Biochemist: How does an antibody grip a mostly helical surface where charged and polar side chains sit right beside small hydrophobic ones? That is the problem posed by this DUF465 domain-containing protein from Novosphingobium.

The target sequence is: MTHVPGDLKDAFPDDAALLHALKLGNAHVHRLVEEYHALNHAVHRIESEVAPSSDQHVEALKKQRLAVLDALAEQLVLAKAG

The starting Fv is: VH: QVQLQESGPGLVKPSETLSLTCTVSGFSISGAEWHWVRQAPGKGLEWLGVIVNLGRTNYNTPFTSRLTISVDTSKNQFSLKLSSVTAADTAVYYCARDEYSSFDHWGQGTLVTVSS VL: EIVLTQSPDFQSVTPKEKVTITCRASQSVVINLHWYQQKPDQSPKLLIKHVSTLESGIPSRFSGSGSGTDFTLTINSLEAEDAATYYCQQRILDSATFGQGTKLEIK

Structure prediction before any mutation:
């Protein structure tokens, strides 16, 4: 898999190991991680002009990607608190 | 094998609270996401809500004031309460496990009738 | 909120025919679009997950395709046992929705 800008390790550099462990042991985190990867890859293909798209479509994907990122951040906060 | 089983009263009077429990076997409930879905007779599937990690919930908009989903990890169960029911709440109620956004395991369903 | 609209609502079909059911989403969906089969008096059964991946044990005559807002379930050579109601479903974050369903009857 080619590295794509905006990867989760870039977003959470100090928590990569924790996020990986949560993904393996928690289906909710696993789903959010897979959802983020799919959204990030789709945005990257549009921004590098591999896939044509409208500005409204790419903005909707970016909003969805940010919402998933925020949900992952919440999961990391909860895991560190417990 | 993961199995889900709905249980609860099949008859509920109008204005009362519908209460159902889903018992999960073969899988730890604390590690997954769990949904309630209903189907009125002759109608389609209607998503009611989800309970995820640490008890966080989200409900379908029409039900936000009446629906409560909760989990009991010690019994490996999750539950639904729907308050102030009417005849429109008569349906088969299903519980389901979320496997990476798709619902791969479903209970058999239980019919709940709301009638005087 | 994402609304899923299926077409057609009902179709009478002949065995061996190719059948196509569509699902249109009110917003873009990337991977979390799934298809279920429900026979009378049974629970829904997952057929296809993540647009095009067949669930284990599902016959290869079923296939899924699509992207963005338009998705398709195809049954390439209908069998009598495929008479059922079919639903698409999406999930994003903590929300899910189903299409209204498509009922297939034989002849």
């Amino acid at each position: 898999m080619t590295h794509v800008p905006g990867d989760l390790k870039d977003a959470f550099p100090d928590d990569a190991a924790l996020l990986h462990a949560l993904k393996l042991g928690n289906a909710h985190v696993h789903r959010l991680v897979e959802e983020y990867h799919a959204l990030n890859h789709a945005v990257h293909r549009i921004e590098s002009e591999v896939a044509p798209s409208s500005d409204q479509h790419v903005e909707a994907l970016k909003k969805q990607r940010l919402a998933v990122l925020d949900a992952l951040a919440e999961q990391l906060v909860l895991a560190k608190a417990g | 094998q993961v199995q889900l089983q709905e249980s609860g009263p099949g008859l509920v009077k109008p204005s009362e609270t519908l209460s159902l429990t889903c018992t999960v076997s073969g899988f730890s409930i604390s590690g997954a996401e769990w949904h309630w879905v209903r189907q009125a007779p002759g109608k389609g599937l209607e998503w009611l809500g989800v309970i995820v990690n640490l008890g966080r919930t989200n409900y379908n908009t029409p039900f936000t004031s009446r629906l409560t989903i909760s989990v009991d990890t010690s019994k490996n169960q999750f539950s639904l309460k729907l308050s102030s029911v009417t005849a429109a709440d008569t349906a088969v109620y299903y519980c389901a496990r979320d496997e990476y956004s798709s619902f791969d395991h479903w209970g058999q369903g239980t019919l709940v009738t709301v009638s005087s | 909120e994402i609304v899923l609209t299926q077409s057609p609502d009902f179709q009478s079909v002949t065995p061996k025919e190719k059948v196509t059911i569509t699902c249109r989403a009110s917003q873009s969906v990337v991977i979390n679009l799934h298809w279920y089969q429900q026979k009378p008096d049974q629970s829904p059964k997952l057929l296809i997950k993540h647009v095009s991946t067949l669930e284990s044990g599902i016959p290869s005559r079923f296939s899924g395709s699509g992207s963005g807002t338009d998705f398709t379930l195809t049954i390439n050579s209908l069998e009598a046992e495929d008479a059922a109601t079919y639903y698409c479903q999406q999930r994003i974050l903590d929300s899910a929705t189903f299409g209204q369903g498509t009922k297939l009857e034989i002849k």

Structural biologist: Every structure and outcome here is computed rather than measured, with each effect drawn from a comparison of predicted interfaces. Binder residues carry VH or VL, and numbering runs sequentially along each chain.

Biochemist: The first step is VL Ile92→Arg, in CDR-L3. What happens?

Structural biologist: Predicted affinity decreases sharply. The isoleucine rests against target Gln64, whereas the arginine variant has no reliable pose. A long, charged side chain may be hard to accommodate here.

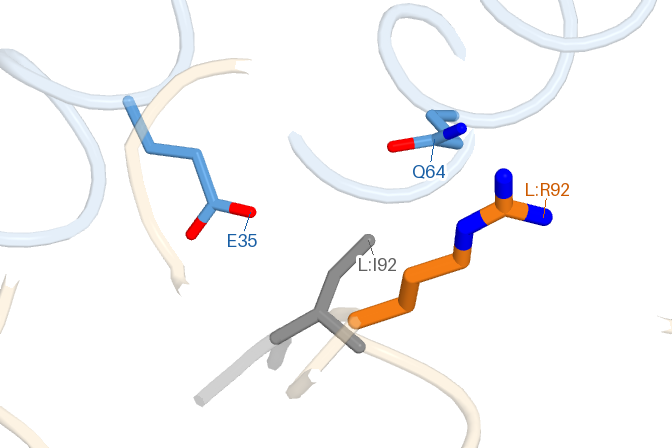
VL Ile92→Arg, with the old side chain gray, the new one orange, and target Glu35 and Gln64 blue. Each close-up shows one of several predicted models, with close polar atoms joined by dashes; the text follows the consensus of the predictions, so the two can differ.

Biochemist: And its neighbour, VL Arg91→Tyr?

Structural biologist: That variant is predicted to bind far more weakly. The arginine lies against target Arg31 despite their like charges, and with tyrosine the docking becomes uncertain. Guanidinium groups can stack, so the pairing may be more useful than it looks.

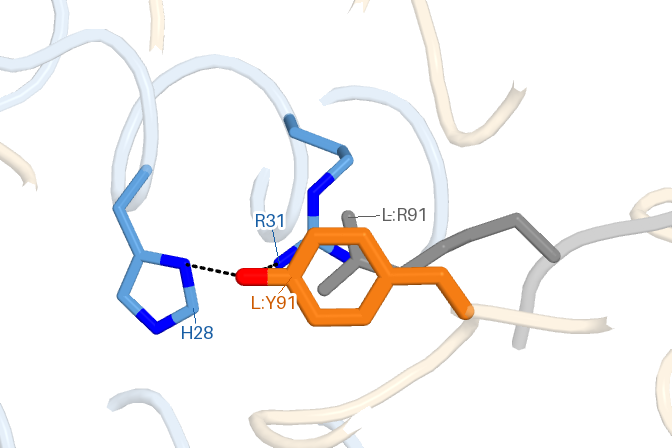
VL Arg91→Tyr, with target His28 and Arg31.

Biochemist: What about VH Glu33→Tyr, in CDR-H1?

Structural biologist: It brings a large decrease in predicted affinity. Glutamate touches and hydrogen-bonds to target His28 and forms a salt bridge with target Arg31. The new contacts are uncertain, but tyrosine lacks the charge for that bridge.

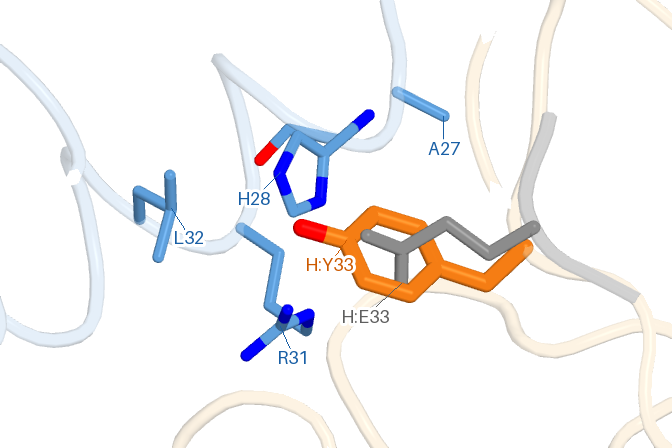
VH Glu33→Tyr, with target Ala27, His28, Arg31 and Leu32.

Biochemist: Suppose VH Leu54→Val, in CDR-H2, accompanies VL Arg91→Tyr.

Structural biologist: Predicted binding is much weaker. The leucine has no steady partner, and the double variant cannot be placed reliably. Losing the arginine's contact with target Arg31 may be explanation enough, since that substitution is harmful alone.

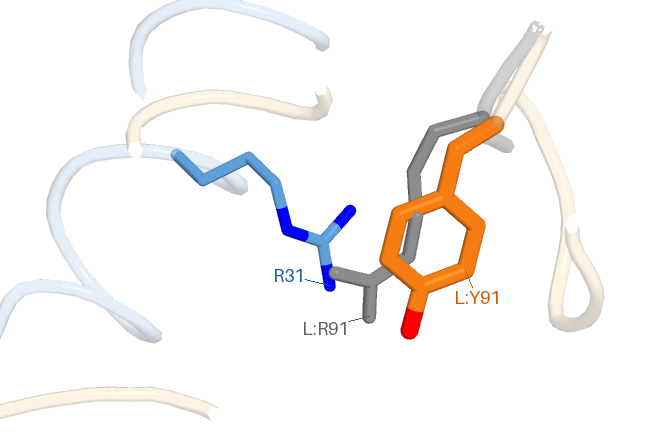
VL Arg91→Tyr, with target Arg31.

Biochemist: How does VH Asn53→Leu fare, also in CDR-H2?

Structural biologist: Predicted affinity decreases. Asparagine hydrogen-bonds to target Asn26 and Gln75 and leans on His28. Leucine, similar in size but without the amide, finds no lasting contact. The backbone hydrogen bond between VL Leu93 and target Glu35 also disappears.

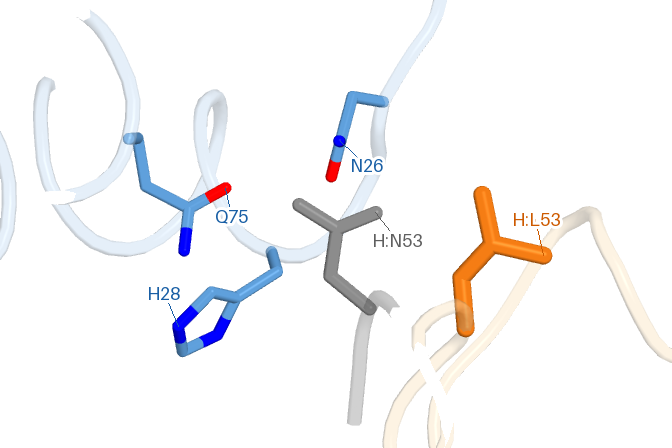
VH Asn53→Leu, with target Asn26, His28 and Gln75.

Biochemist: What does VL Leu93→Lys do in CDR-L3?

Structural biologist: It greatly decreases predicted affinity. Leucine sits on target Ala67 and Val68, with backbone hydrogen bonds to Arg31 and Glu35. Lysine yields no dependable pose, plausibly because its charge suits that nonpolar patch poorly.

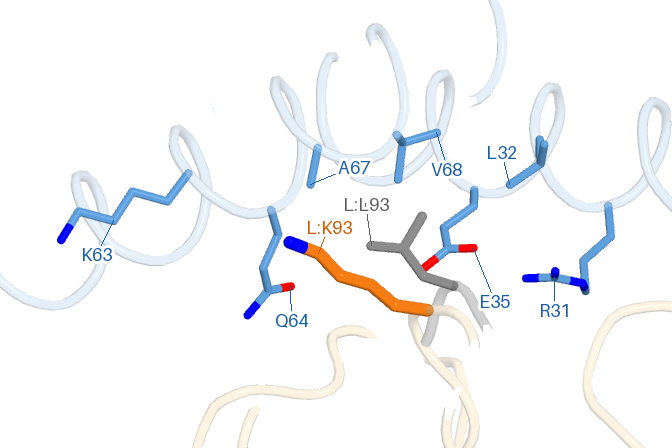
VL Leu93→Lys, with target residues including Arg31, Glu35, Ala67 and Val68.

Biochemist: And VH Glu33→Leu?

Structural biologist: The Fv is predicted to bind far more weakly. Its placement is unresolved, but a hydrocarbon side chain can supply neither the hydrogen bond to target His28 nor the salt bridge to Arg31.

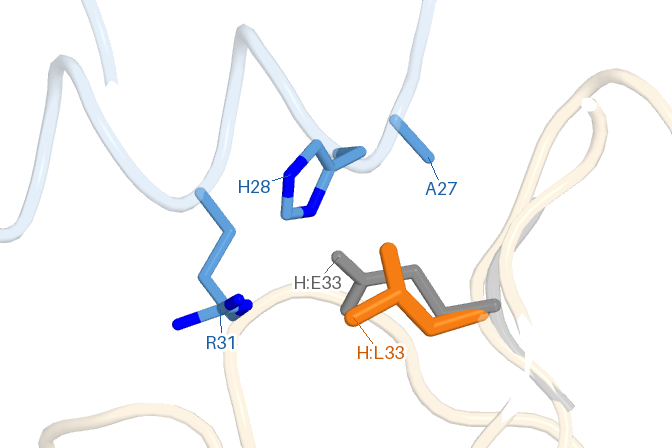
VH Glu33→Leu, with target Ala27, His28 and Arg31.

Biochemist: What comes of VH Asn58→Tyr, in CDR-H2?

Structural biologist: Predicted affinity increases, and this replaces the starting Fv as the best design so far. Neither residue steadily touches the target, and VL Asp94 loses its salt bridge to target Arg31, so the contacts do not explain the gain.

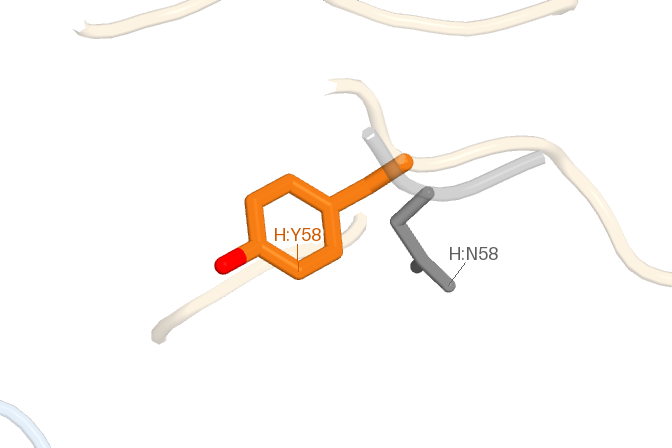
VH Asn58→Tyr, with no target residue near enough to be drawn.

Biochemist: On that background, what about VH Arg56→Gln in CDR-H2 together with VL Ile92→Met?

Structural biologist: This variant is predicted to bind more tightly, and both substitutions carry forward. In the preceding design, the arginine forms a salt bridge with target Glu74, while glutamine only grazes target His28 and Gln75. The isoleucine by then lies against target Glu35, and the longer, flexible methionine reaches Leu39 as well. Elsewhere, VL Ser28 loses contact with target His57 and Leu61, and VL Val30 with target Ala42. The added hydrophobic contact may help, but neither substitution can be credited alone.

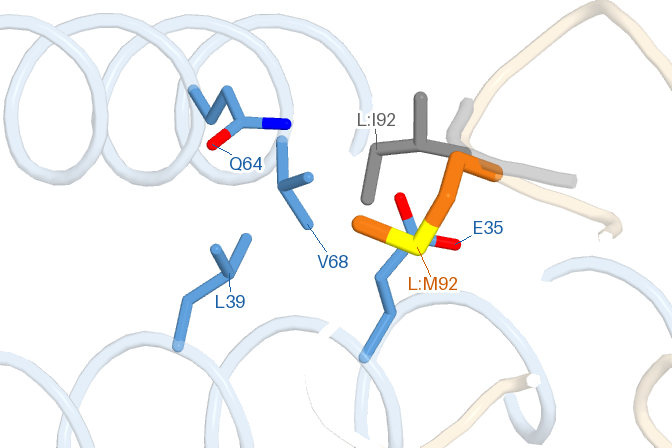
VL Ile92→Met, with target Glu35, Leu39, Gln64 and Val68.

Biochemist: How about VH Glu33→Phe?

Structural biologist: Predicted affinity decreases steeply from the best design so far, and no trustworthy pose emerges. Like tyrosine and leucine, phenylalanine removes the carboxylate that engages target His28 and Arg31, which is probably their shared defect.

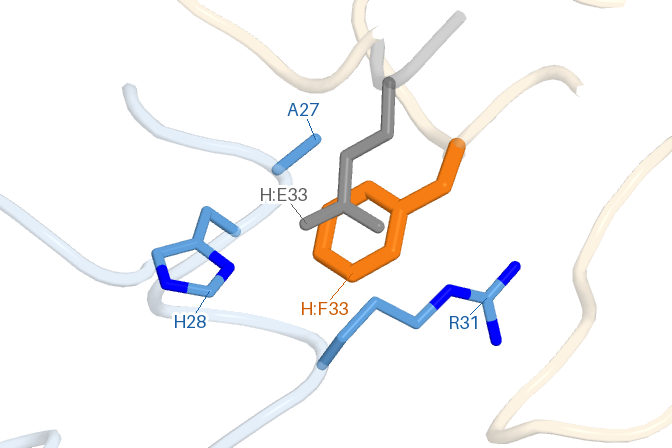
VH Glu33→Phe, with target Ala27, His28 and Arg31.

Biochemist: The next step pairs VH Asn53→Leu with VL Val30→Met, in CDR-L1.

Structural biologist: Much weaker binding is predicted. The asparagine's hydrogen bonds to target Asn26 and Gln75 become impossible, and a longer chain replaces the valine nestled against target Ala38 and Leu39. With the pose uncertain and no separate variant for methionine, its share is unknown.

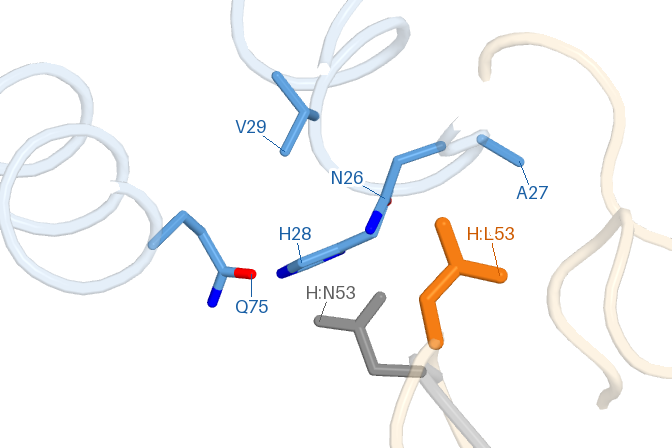
VH Asn53→Leu, with target residues including Asn26, His28 and Gln75.

Biochemist: What happens with VL Leu93→Val?

Structural biologist: The decrease in predicted affinity is large. Valine keeps the backbone hydrogen bond to target Arg31 and the contact with Val68, but loses the bond to Glu35 and trades Ala67 for Leu32. VL Asn32 and VL Met92 gain contacts, while VH Glu33, VH Asn53 and VH Tyr100 give up interactions with target Arg31, His28 and His30, respectively. The shorter, β-branched side chain may shift how the whole Fv sits.

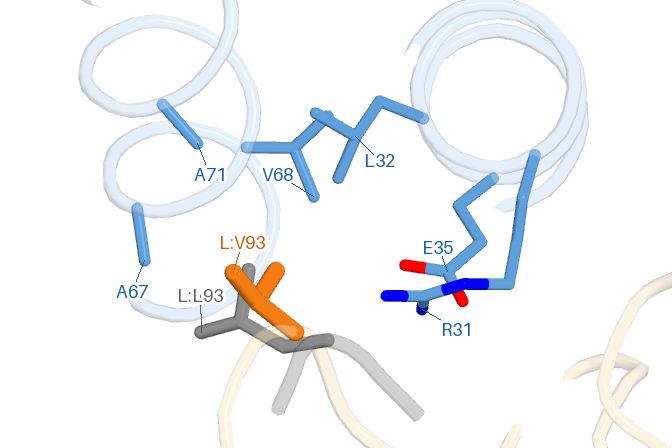
VL Leu93→Val, with target residues including Leu32, Glu35, Ala67 and Val68.

Biochemist: And VH Asp98→Glu, in CDR-H3?

Structural biologist: It is predicted to bind more weakly. Aspartate only brushes target Arg31, and the longer glutamate forms a salt bridge with it. VH Glu33 gains a hydrogen bond to the backbone of target His28, but loses its packing against Arg31, as VH Asn53 does against His28. The new bridge seems to come at the expense of the surrounding fit.

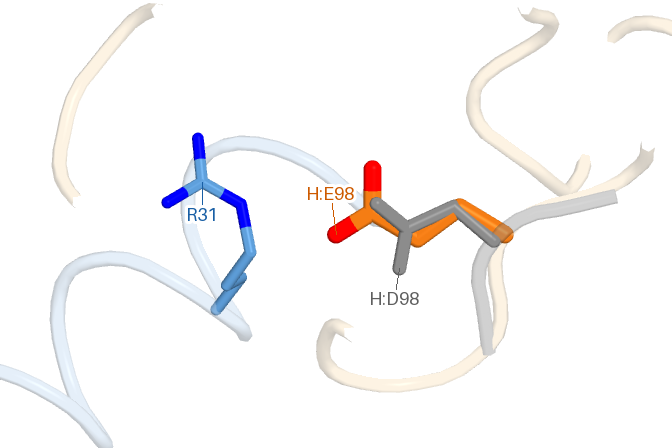
VH Asp98→Glu, with target Arg31.

Biochemist: What is the effect of VL Arg91→Gly?

Structural biologist: Predicted affinity decreases greatly. Glycine removes the like charge beside target Arg31 but also the packing, and the pose becomes doubtful. Since tyrosine is no substitute either, arginine's particular shape and chemistry probably matter.

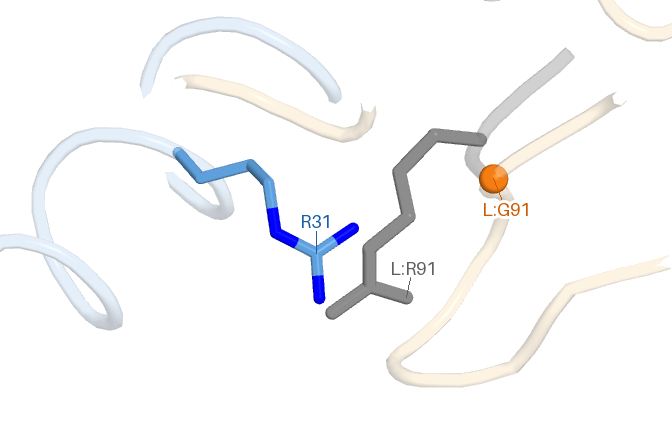
VL Arg91→Gly, with target Arg31.

Biochemist: Take VH Ser101→Thr in CDR-H3 with VL Ser28→Asn in CDR-L1.

Structural biologist: Together they decrease predicted affinity. Threonine loses serine's faint contact with target Arg31. Asparagine keeps the backbone hydrogen bond to target Gln64, adds a hydrogen bond to His57, and lies against His57 and Leu61. Those gains do not explain the decline, and the two effects cannot be separated.

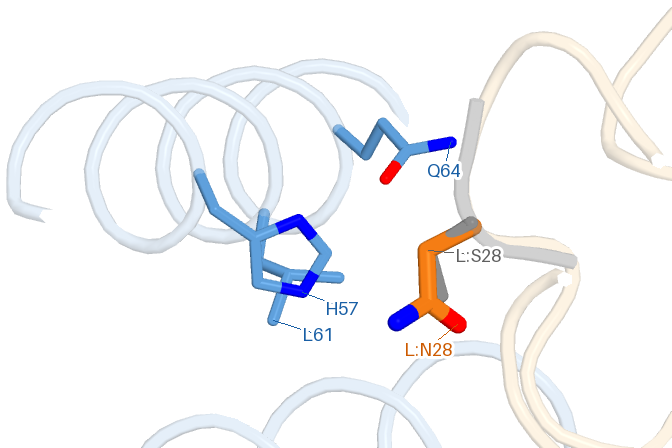
VL Ser28→Asn, with target His57, Leu61 and Gln64.

Biochemist: And VL Ile31→Ser, in CDR-L1?

Structural biologist: Predicted affinity increases, so the substitution stays. Isoleucine only skims target Ala38, and serine has no steady contact. Shedding an underused hydrophobic group may help, though the contacts give no clear reason.

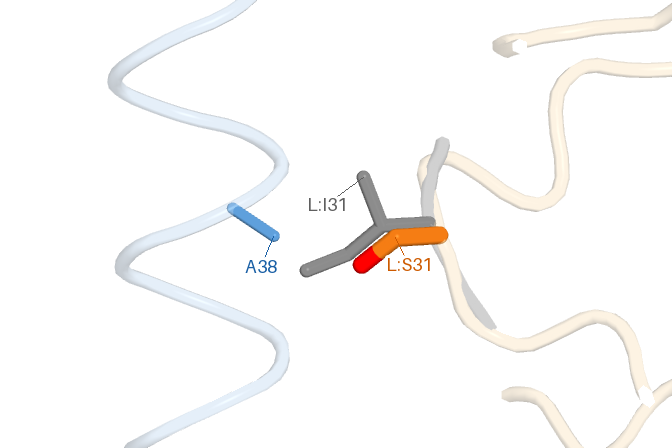
VL Ile31→Ser, with target Ala38.

Biochemist: Which design is best overall?

Structural biologist: The one carrying VH Asn58→Tyr, VH Arg56→Gln, VL Ile92→Met and VL Ile31→Ser. It is predicted to bind far more tightly than the start, with a confidently modelled interface in which VH Gln56 now hydrogen-bonds to target Gln75.

Its sequence is: VH: QVQLQESGPGLVKPSETLSLTCTVSGFSISGAEWHWVRQAPGKGLEWLGVIVNLGQTYYNTPFTSRLTISVDTSKNQFSLKLSSVTAADTAVYYCARDEYSSFDHWGQGTLVTVSS VL: EIVLTQSPDFQSVTPKEKVTITCRASQSVVSNLHWYQQKPDQSPKLLIKHVSTLESGIPSRFSGSGSGTDFTLTINSLEAEDAATYYCQQRMLDSATFGQGTKLEIK

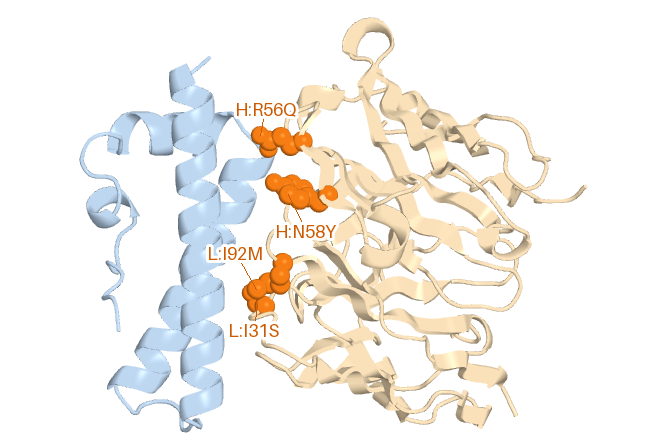
The whole final complex, with the target pale blue, the binder pale orange and the side chains that differ from the start as orange spheres.

Biochemist: So what does this target want from a binder?

Structural biologist: The predictions favor a polar grip around target His28 and Arg31: a carboxylate at VH 33, an amide at VH 53 reaching target Asn26 and Gln75, and arginine at VL 91 despite its charge. VH Val52 and VH Tyr100 add packing there. Alongside, they favor leucine at VL 93 on target Ala67 and Val68, valine at VL 30 against target Ala38 and Leu39, and methionine at VL 92 in combination with glutamine at VH 56. Tyrosine at VH 58 and serine at VL 31 are preferred without steady contact.

They disfavor hydrophobic or aromatic replacements at VH 33, leucine at VH 53, positive charge at VL 92 or VL 93, and shortening VL 93 to valine. An extra salt bridge or hydrogen bond does not ensure higher predicted affinity, so each is best judged by what happens to the rest of the interface.